Scientist: The target is a MULE transposase domain-containing protein from Macrosiphini, possibly just one domain of it: MYPWSTAEKIMRYARKISLPELPNSLEALALLFDNGELNRFACAQTTFYRGCVQDDQGHYNIIFGCPELIQSVVEAEVDELHVDGTFKVVPTGINAKQLLVLHCMIQNYSIPVCYVLMQSKRRPSYECVIRYIRQNMLQNLNITRIITDYESALKDTLLSHFPQARAVGCWFHHNQASLKYIYL

The starting design is a 91-residue minibinder: GVEEVLDELSEILKNGESAEDYMKIAASGLLYIIKYHPEGDEKAFEIGVQIIKKFFPDYVNKERYEKALKEKDAKAFLNMLFLIMLYFMNQ

Modelled complex:
Amino acid sequence: MYPWSTAEKIMRYARKISLPELPNSLEALALLFDNGELNRFACAQTTFYRGCVQDDQGHYNIIFGCPELIQSVVEAEVDELHVDGTFKVVPTGINAKQLLVLHCMIQNYSIPVCYVLMQSKRRPSYECVIRYIRQNMLQNLNITRIITDYESALKDTLLSHFPQARAVGCWFHHNQASLKYIYL
Amino acid sequence: GVEEVLDELSEILKNGESAEDYMKIAASGLLYIIKYHPEGDEKAFEIGVQIIKKFFPDYVNKERYEKALKEKDAKAFLNMLFLIMLYFMNQ
Repeated sequence: MYPWSTAEKIMRYARKISLPELPNSLEALALLFDNGELNRFACAQTTFYRGCVQDDQGHYNIIFGCPELIQSVVEAEVDELHVDGTFKVVPTGINAKQLLVLHCMIQNYSIPVCYVLMQSKRRPSYECVIRYIRQNMLQNLNITRIITDYESALKDTLLSHFPQARAVGCWFHHNQASLKYIYL
Repeated sequence: GVEEVLDELSEILKNGESAEDYMKIAASGLLYIIKYHPEGDEKAFEIGVQIIKKFFPDYVNKERYEKALKEKDAKAFLNMLFLIMLYFMNQ
């Protein structure tokens, strides 16, 4: 039996602490800093910034996440992970490729537990990032199902670091891709 | 130099001031602060801090900014820049 009250508590908590409400202006964002609503990113004992890992190619990856949210997800025994990359950024003077977001899935809702600003979308970066996350953030989850896009480097890396997991939800998302190829 | 980098970032805004352009500038600040923490690149720290001052002055909890600057609190600046980046990403 799936505990609705536990899932609802986690989703309310995740909405409250994982991202600030999106203010309409930079002044409103500054007020979030002023009134202490962002203090939960500091988590009294820790910060939202978790660490920086550099891959063998010299590319940096900056990792963020809230330990209290992750602990709540662990206590709910979440076993399904969704990983997605959201944008590319290539400004002069830096090389930032994407923001990677790891979601813990509960009752078809995705709870963002980890954000990574990545300089590279290549396997060495995925390896060092996923290793760090598995060892330092999600070590207490027993992930048995992973939903991700068809990018081989990311998928292979996730499955290698979560050895009890298999790619799922891919039949729905994967079937849409397969139907794309088969539909002709 | 610091001014040279800031001028280059200002060129991103020359043809408009889209949310994507500001997101790129905030992401640049994040990566410059990372060269200071943990690598100790003091010039990169100055660039990252000046990116906030030049492009995002309306984030002004001035007291929090000045405290982080006095303490060279790289983690505080990473939090600030990340939230700025997320704000513009969701515009």

How does it sit?

Colleague: Mainly on its second and fifth helices. From helix 2, Leu30, Leu31, Tyr32 and Ile34 cover target residues including Tyr60, Ile62, Ile94 and Leu117. From helix 5, Phe82 meets the target's Phe48, Phe64, Leu99 and Tyr115, while Asn79 hydrogen-bonds to the backbone of target Tyr49. All structures and binding effects here are computed and would need experimental confirmation.

Scientist: The first step mutates binder Met23 to Gln and Val60 to Gln. Stronger binder, weaker binder, or no change?

Colleague: Much weaker, as predicted, with no reliable pose. Met23 in helix 2 lies against the target's Phe87, which polar glutamine may suit less well. Val60, in a loop, has no steady target contact but could matter to the fold.

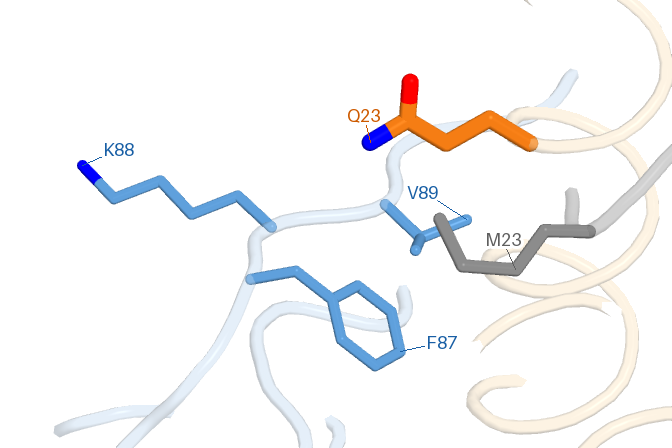
Met23 to Gln overlaid on the earlier pose near target Phe87, Lys88 and Val89, with the old side chain gray, the new orange and target residues blue. The close-ups each come from a single predicted structure, whose polar contacts are dashed; the discussion ignores those that don't recur across predictions.

Scientist: Would you expect Pro38 to Lys with Lys75 to Ala to help engagement?

Colleague: Yes, they should help, and this becomes the current lead. Lys38 reaches the target's Tyr60, where proline had no steady contact, and may also favor helix 2. Ala75 only grazes target Tyr49, which lysine packed against. Binder Asn79 gains a hydrogen bond to the target's Phe48 backbone, though Leu31 loses target Ile62.

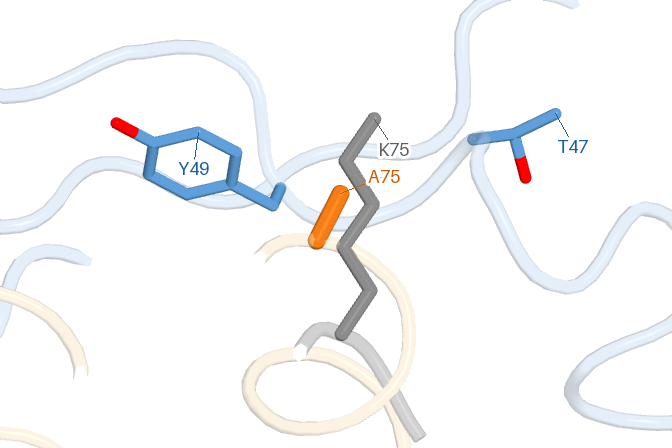
Lys75 to Ala beside target Thr47 and Tyr49.

Scientist: With Glu39 to His and Phe82 to Gln, does it bind less well than the current lead?

Colleague: Yes, far less well in the model, which finds no convincing placement. Glu39 hydrogen-bonds to the target's Tyr60, and Phe82 nestles among its Phe48, Phe64 and Tyr115. Glutamine is probably a poor substitute among those rings, though either mutation could be responsible.

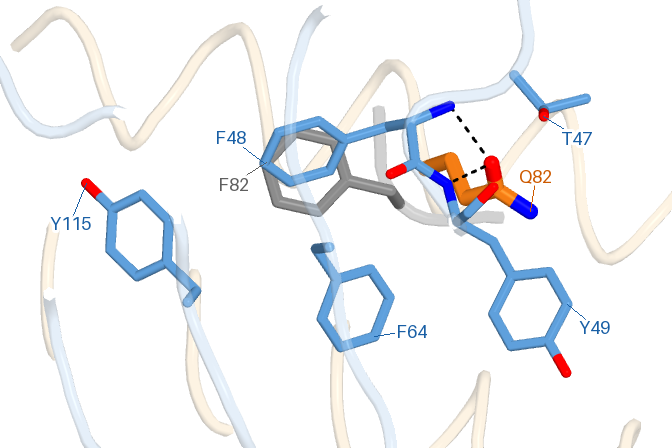
Phe82 to Gln among target Phe48, Tyr49, Phe64 and Tyr115.

Scientist: How would you sort Leu78 to Asp with Gln91 to Leu?

Colleague: As a much weaker predicted binder, with its pose uncertain. Leu78 in helix 5 rests on the target's Tyr49, where burying a charge would likely be costly. The terminal Gln91 only brushes target Pro23.

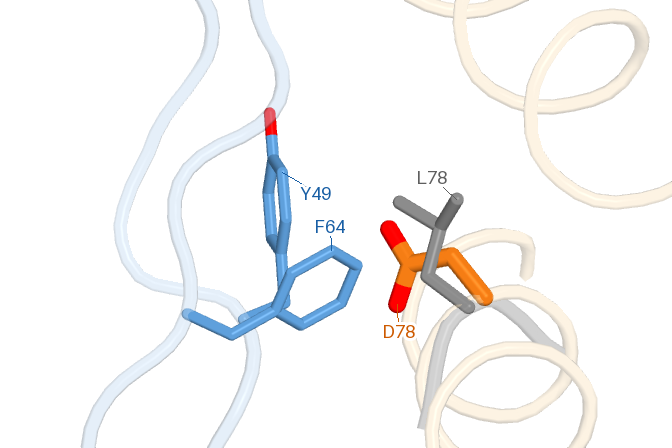
Leu78 to Asp overlaid on the earlier pose near target Tyr49 and Phe64.

Scientist: Should Tyr32 to Val and Lys38 to Arg help?

Colleague: No, they should hinder engagement badly, and no dependable pose emerges. Tyr32 covers the target's Ile94, which shorter valine may not reach. Arginine keeps the charge of Lys38 but brings a broader tip to target Tyr60.

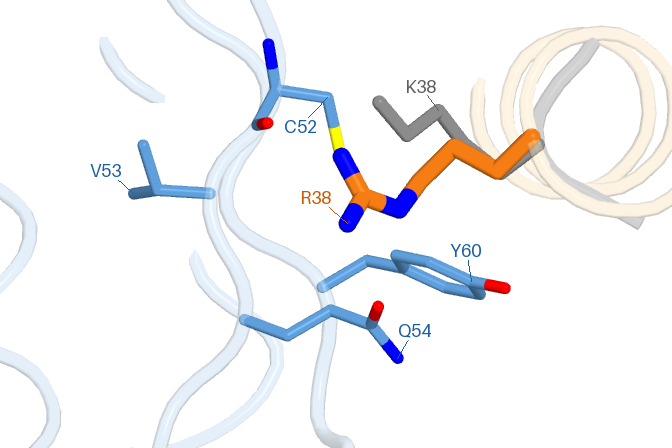
Lys38 to Arg overlaid on the earlier pose near target Cys52, Gln54 and Tyr60.

Scientist: Does Leu31 to Ala with Ala75 to Arg bind less well?

Colleague: Yes, far less well by prediction, and its placement is unresolved. Leu31 fits among the target's Ile94, Ala96, Leu117 and Gln119, so alanine probably leaves a gap. Arginine also adds bulk where Ala75 skims target Tyr49.

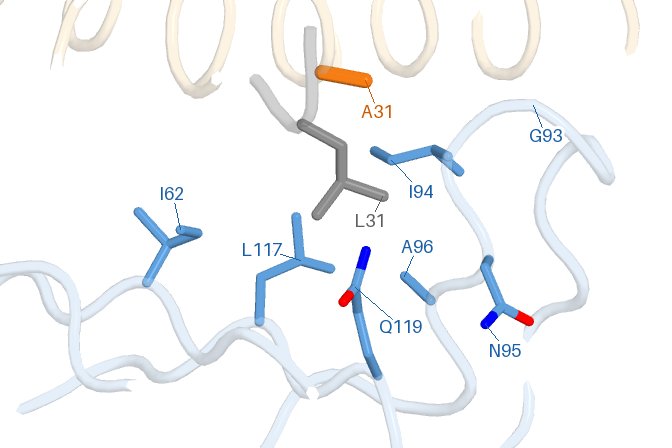
Leu31 to Ala beside target Ile94, Ala96, Leu117 and Gln119.

Scientist: Ile34 to Ala and Met85 to Phe: stronger, weaker or unchanged?

Colleague: Predicted stronger, so both join the current lead. Ala34 keeps the target's Tyr60 and Ile62 but releases Tyr49 and Cys52. Phe85 adds target Phe87 and Leu117 to methionine's contact with Leu99. The pose shifts: binder Lys35 meets Tyr60, His37 hydrogen-bonds to Tyr49, and Lys38 bonds to the Cys52 backbone, while Leu30 leaves target Phe64. Less bulk on one helix and more on the other may seat the binder better.

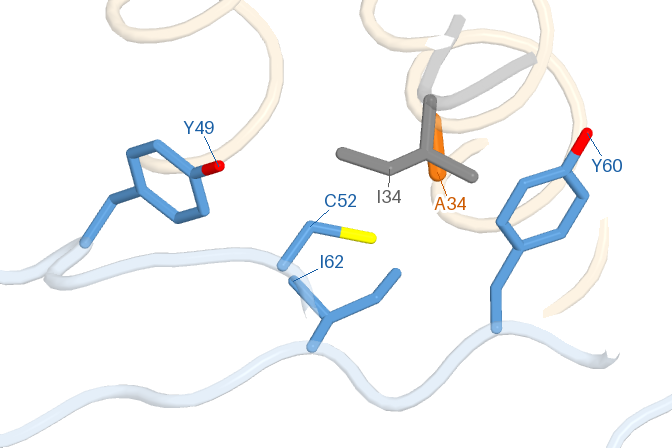
Ile34 to Ala beside target Tyr49, Cys52, Tyr60 and Ile62.

Scientist: Would you expect Leu9 to Val with Phe82 to Tyr to help?

Colleague: No, I'd expect a large setback, with no trustworthy pose. Leu9 in helix 1 just grazes the target's Thr92. Tyrosine keeps the ring of Phe82 but adds a hydroxyl that the pocket of target Phe48, Phe64, Leu99 and Tyr115 may not accommodate.

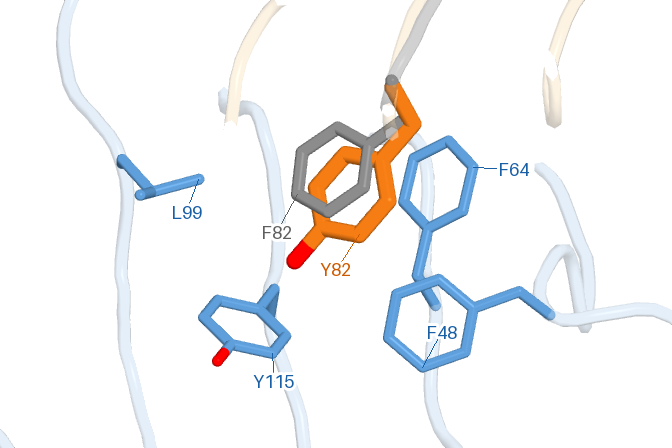
Phe82 to Tyr overlaid on the earlier pose among target Phe48, Phe64, Leu99 and Tyr115.

Scientist: Do Glu8 to Ser and Leu83 to Ala leave it binding less well?

Colleague: No, about as well in the model, and the current lead stays. Position 8 has no steady target contact either way. Ala83 in helix 5 picks up the target's Phe33, where leucine had no regular partner, without evident benefit.

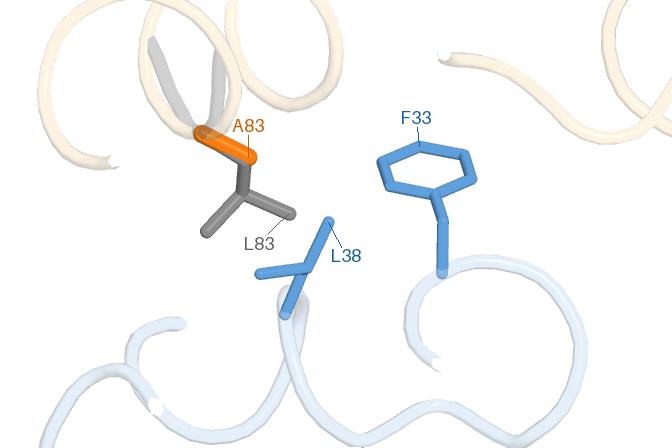
Leu83 to Ala near target Phe33 and Leu38, with the old binder laid onto the new pose.

Scientist: Where do Lys35 to Asn and Glu63 to Gln fall?

Colleague: Much weaker, by prediction. Asn35 keeps lysine's packing on the target's Tyr60 and adds a hydrogen bond, but the pose shifts and binder Lys38 loses target Gln54. Position 63 in helix 4 stays off the interface. These contacts don't readily explain so large a drop.

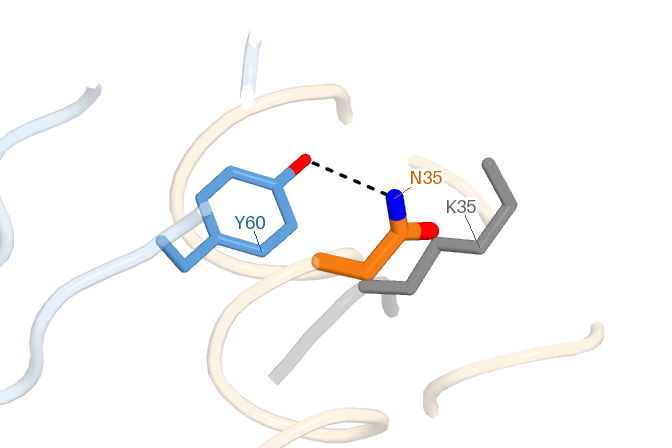
Lys35 to Asn beside target Tyr60.

Scientist: Should Leu9 to Met and Leu30 to Tyr help engagement?

Colleague: No, they should hinder it severely, and the model can't place the binder reliably. Leu30 sits against the target's Leu117, where a large ring with a polar tip may crowd the interface. Replacing Leu9, at the edge by target Thr92, could also contribute.

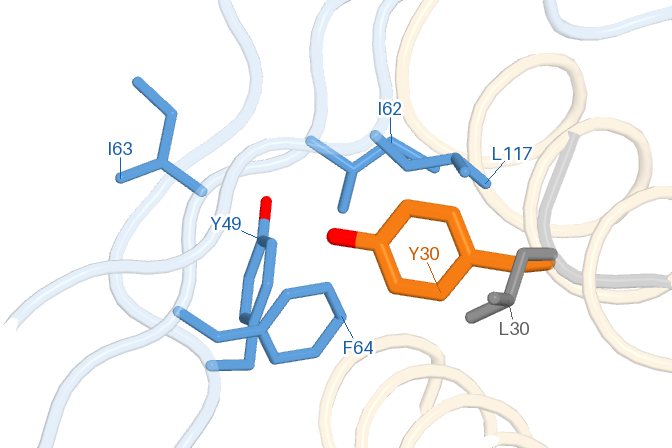
Leu30 to Tyr overlaid on the earlier pose near target Ile62, Phe64 and Leu117.

Scientist: Does Lys24 to Ser with Leu83 to Glu bind less well?

Colleague: No, it's predicted to bind better and becomes the current lead. Lys24 in helix 2 lay against the target's Val89 and Val90, whereas Ser24 hydrogen-bonds to the Val90 backbone. A short polar side chain plausibly suits that loop. Glu83 also gains contact with target Cys43, so the credit can't be divided.

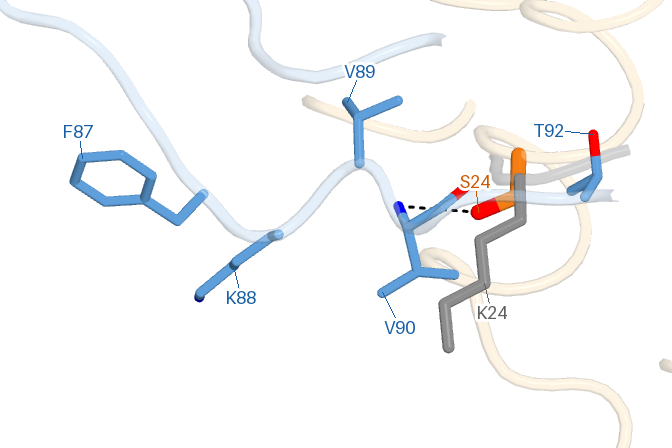
Lys24 to Ser beside target Val89, Val90 and Thr92.

Scientist: Which bin for Leu9 to Glu and Tyr32 to Lys?

Colleague: Much weaker, as computed. Leu9 packed on the target's Thr92 and Tyr32 on its Ile94, and neither charged replacement holds a contact. The pose shifts, with some new packing elsewhere, but binder Ser24 loses its hydrogen bond and Leu31 leaves Ile94. This target loop seems to favor nonpolar cover.

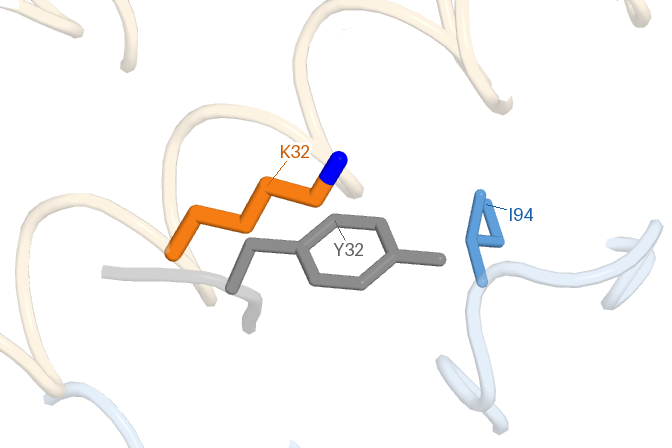
Tyr32 to Lys near target Ile94.

Scientist: Would you expect Ile25 to Asn with Asp58 to Ile to help?

Colleague: No, they should hurt considerably, leaving no credible pose. Asp58, in a loop, touches the target's Tyr2. Ile25 in helix 2 has no steady target contact but might support the fold. The contacts alone don't settle the cause.

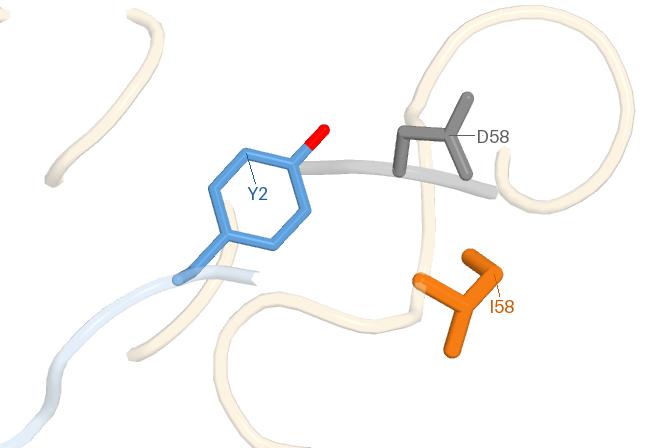
Asp58 to Ile overlaid on the earlier pose near target Tyr2.

Scientist: With Arg64 to Gln and Leu86 to Arg, does it bind less well?

Colleague: No, about equally in the model, so the current lead stands. Arg86 in helix 5 keeps leucine's contact with target Phe48, loses Tyr115, and hydrogen-bonds to the Ala42 and Leu184 backbones, perhaps an even trade. Gln64 in helix 4 drops a faint contact with target Cys43.

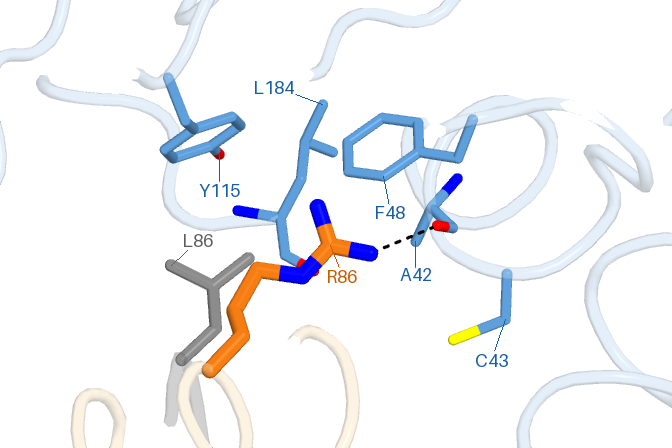
Leu86 to Arg among target Ala42, Phe48, Tyr115 and Leu184.

Scientist: Ser28 to Ala and Arg64 to Leu: stronger, weaker or unchanged?

Colleague: No real predicted change, and neither is kept. Ala28 in helix 2 gives up serine's hydrogen bond to the target's Thr92 and only brushes Thr92 and Ile94. Leu64 loses the faint touch on target Cys43. Both interactions look dispensable.

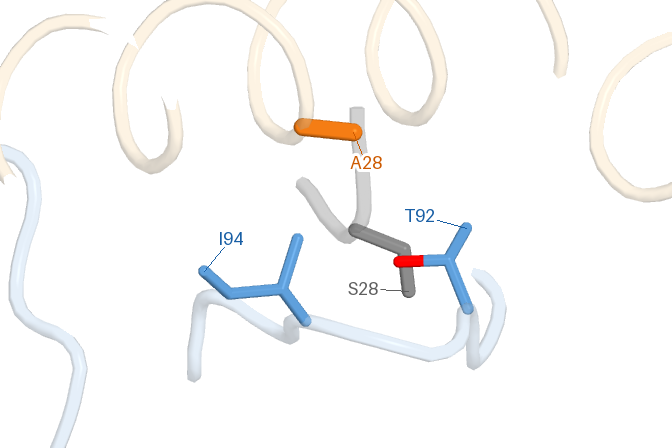
Ser28 to Ala beside target Thr92 and Ile94.

Scientist: Should Phe82 to Tyr together with Phe85 to His help?

Colleague: No, they should hinder engagement greatly, and the pose becomes uncertain. Phe82 fills its aromatic pocket, while Phe85 lies on the target's Leu99 and Leu117. Both replacements bring polar atoms to a greasy surface, likely at a cost.

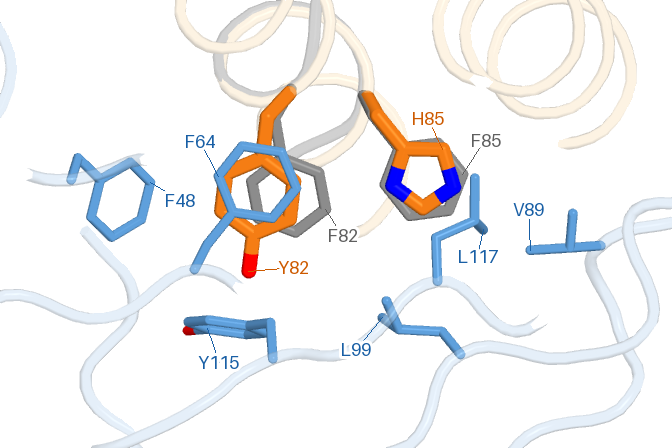
Phe82 to Tyr and Phe85 to His overlaid on the earlier pose near target Phe48, Phe64, Leu99, Tyr115 and Leu117.

Scientist: Does Leu9 to Thr with Glu39 to Ile bind less well?

Colleague: Yes, far less well by prediction, and in a different pose. Thr9 loses leucine's contact with target Thr92, and Ile39 can't make glutamate's hydrogen bond to target Tyr60. Those contacts may help hold the binder's orientation.

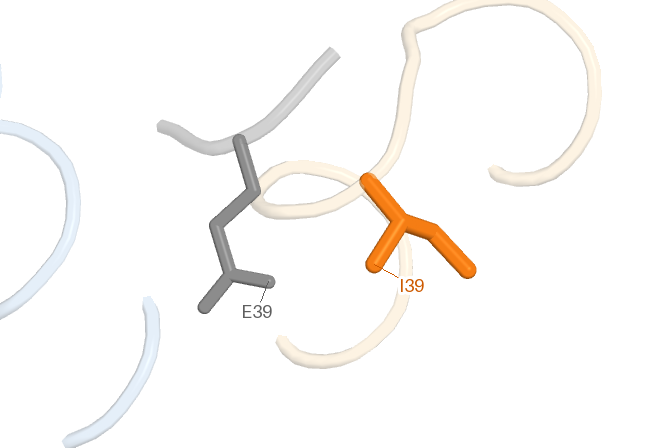
Glu39 to Ile with the old binder laid onto the new pose and no target residue close enough to draw.

Scientist: Which design comes out best overall?

Colleague: The one carrying Lys24 to Ser, Ile34 to Ala, Pro38 to Lys, Lys75 to Ala, Leu83 to Glu and Met85 to Phe. Its predicted binding is far better than the start's, with a confidently modelled interface: GVEEVLDELSEILKNGESAEDYMSIAASGLLYIAKYHKEGDEKAFEIGVQIIKKFFPDYVNKERYEKALKEKDAAAFLNMLFEIFLYFMNQ

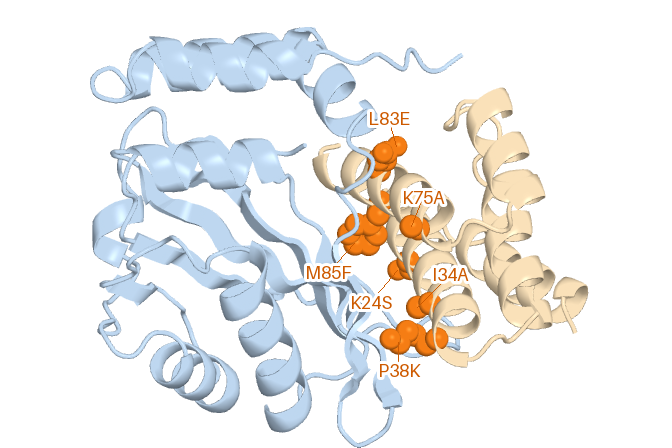
The final complex, with the target pale blue, the binder pale orange and side chains that differ from the start as orange spheres.

Scientist: So what does this target want from a binder?

Colleague: Every step pairs mutations, so individual roles are inferred. The predictions favor a nonpolar center: binder Phe82 among the target's Phe48, Phe64, Leu99 and Tyr115, Phe85 on Leu99 and Leu117, and leucines at 30, 31 and 78. Binder Leu9 and Tyr32 cover the target's loop at Thr92 and Ile94.

They also favor small side chains at binder positions 34 and 75, and polar partners around the rim: Ser24 for the target's Val90 backbone, His37 and Asn79 for Tyr49, Lys38 for the Cys52 backbone, and Lys35 and Glu39 for Tyr60. Binder positions 8, 28, 64, 83 and 86 look more tolerant.

They argue against putting polar groups into the center, even tyrosine's hydroxyl at 82, and against shrinking Leu31, enlarging Leu30 or replacing Leu9 or Tyr32. An added hydrogen bond is no guarantee of better predicted binding.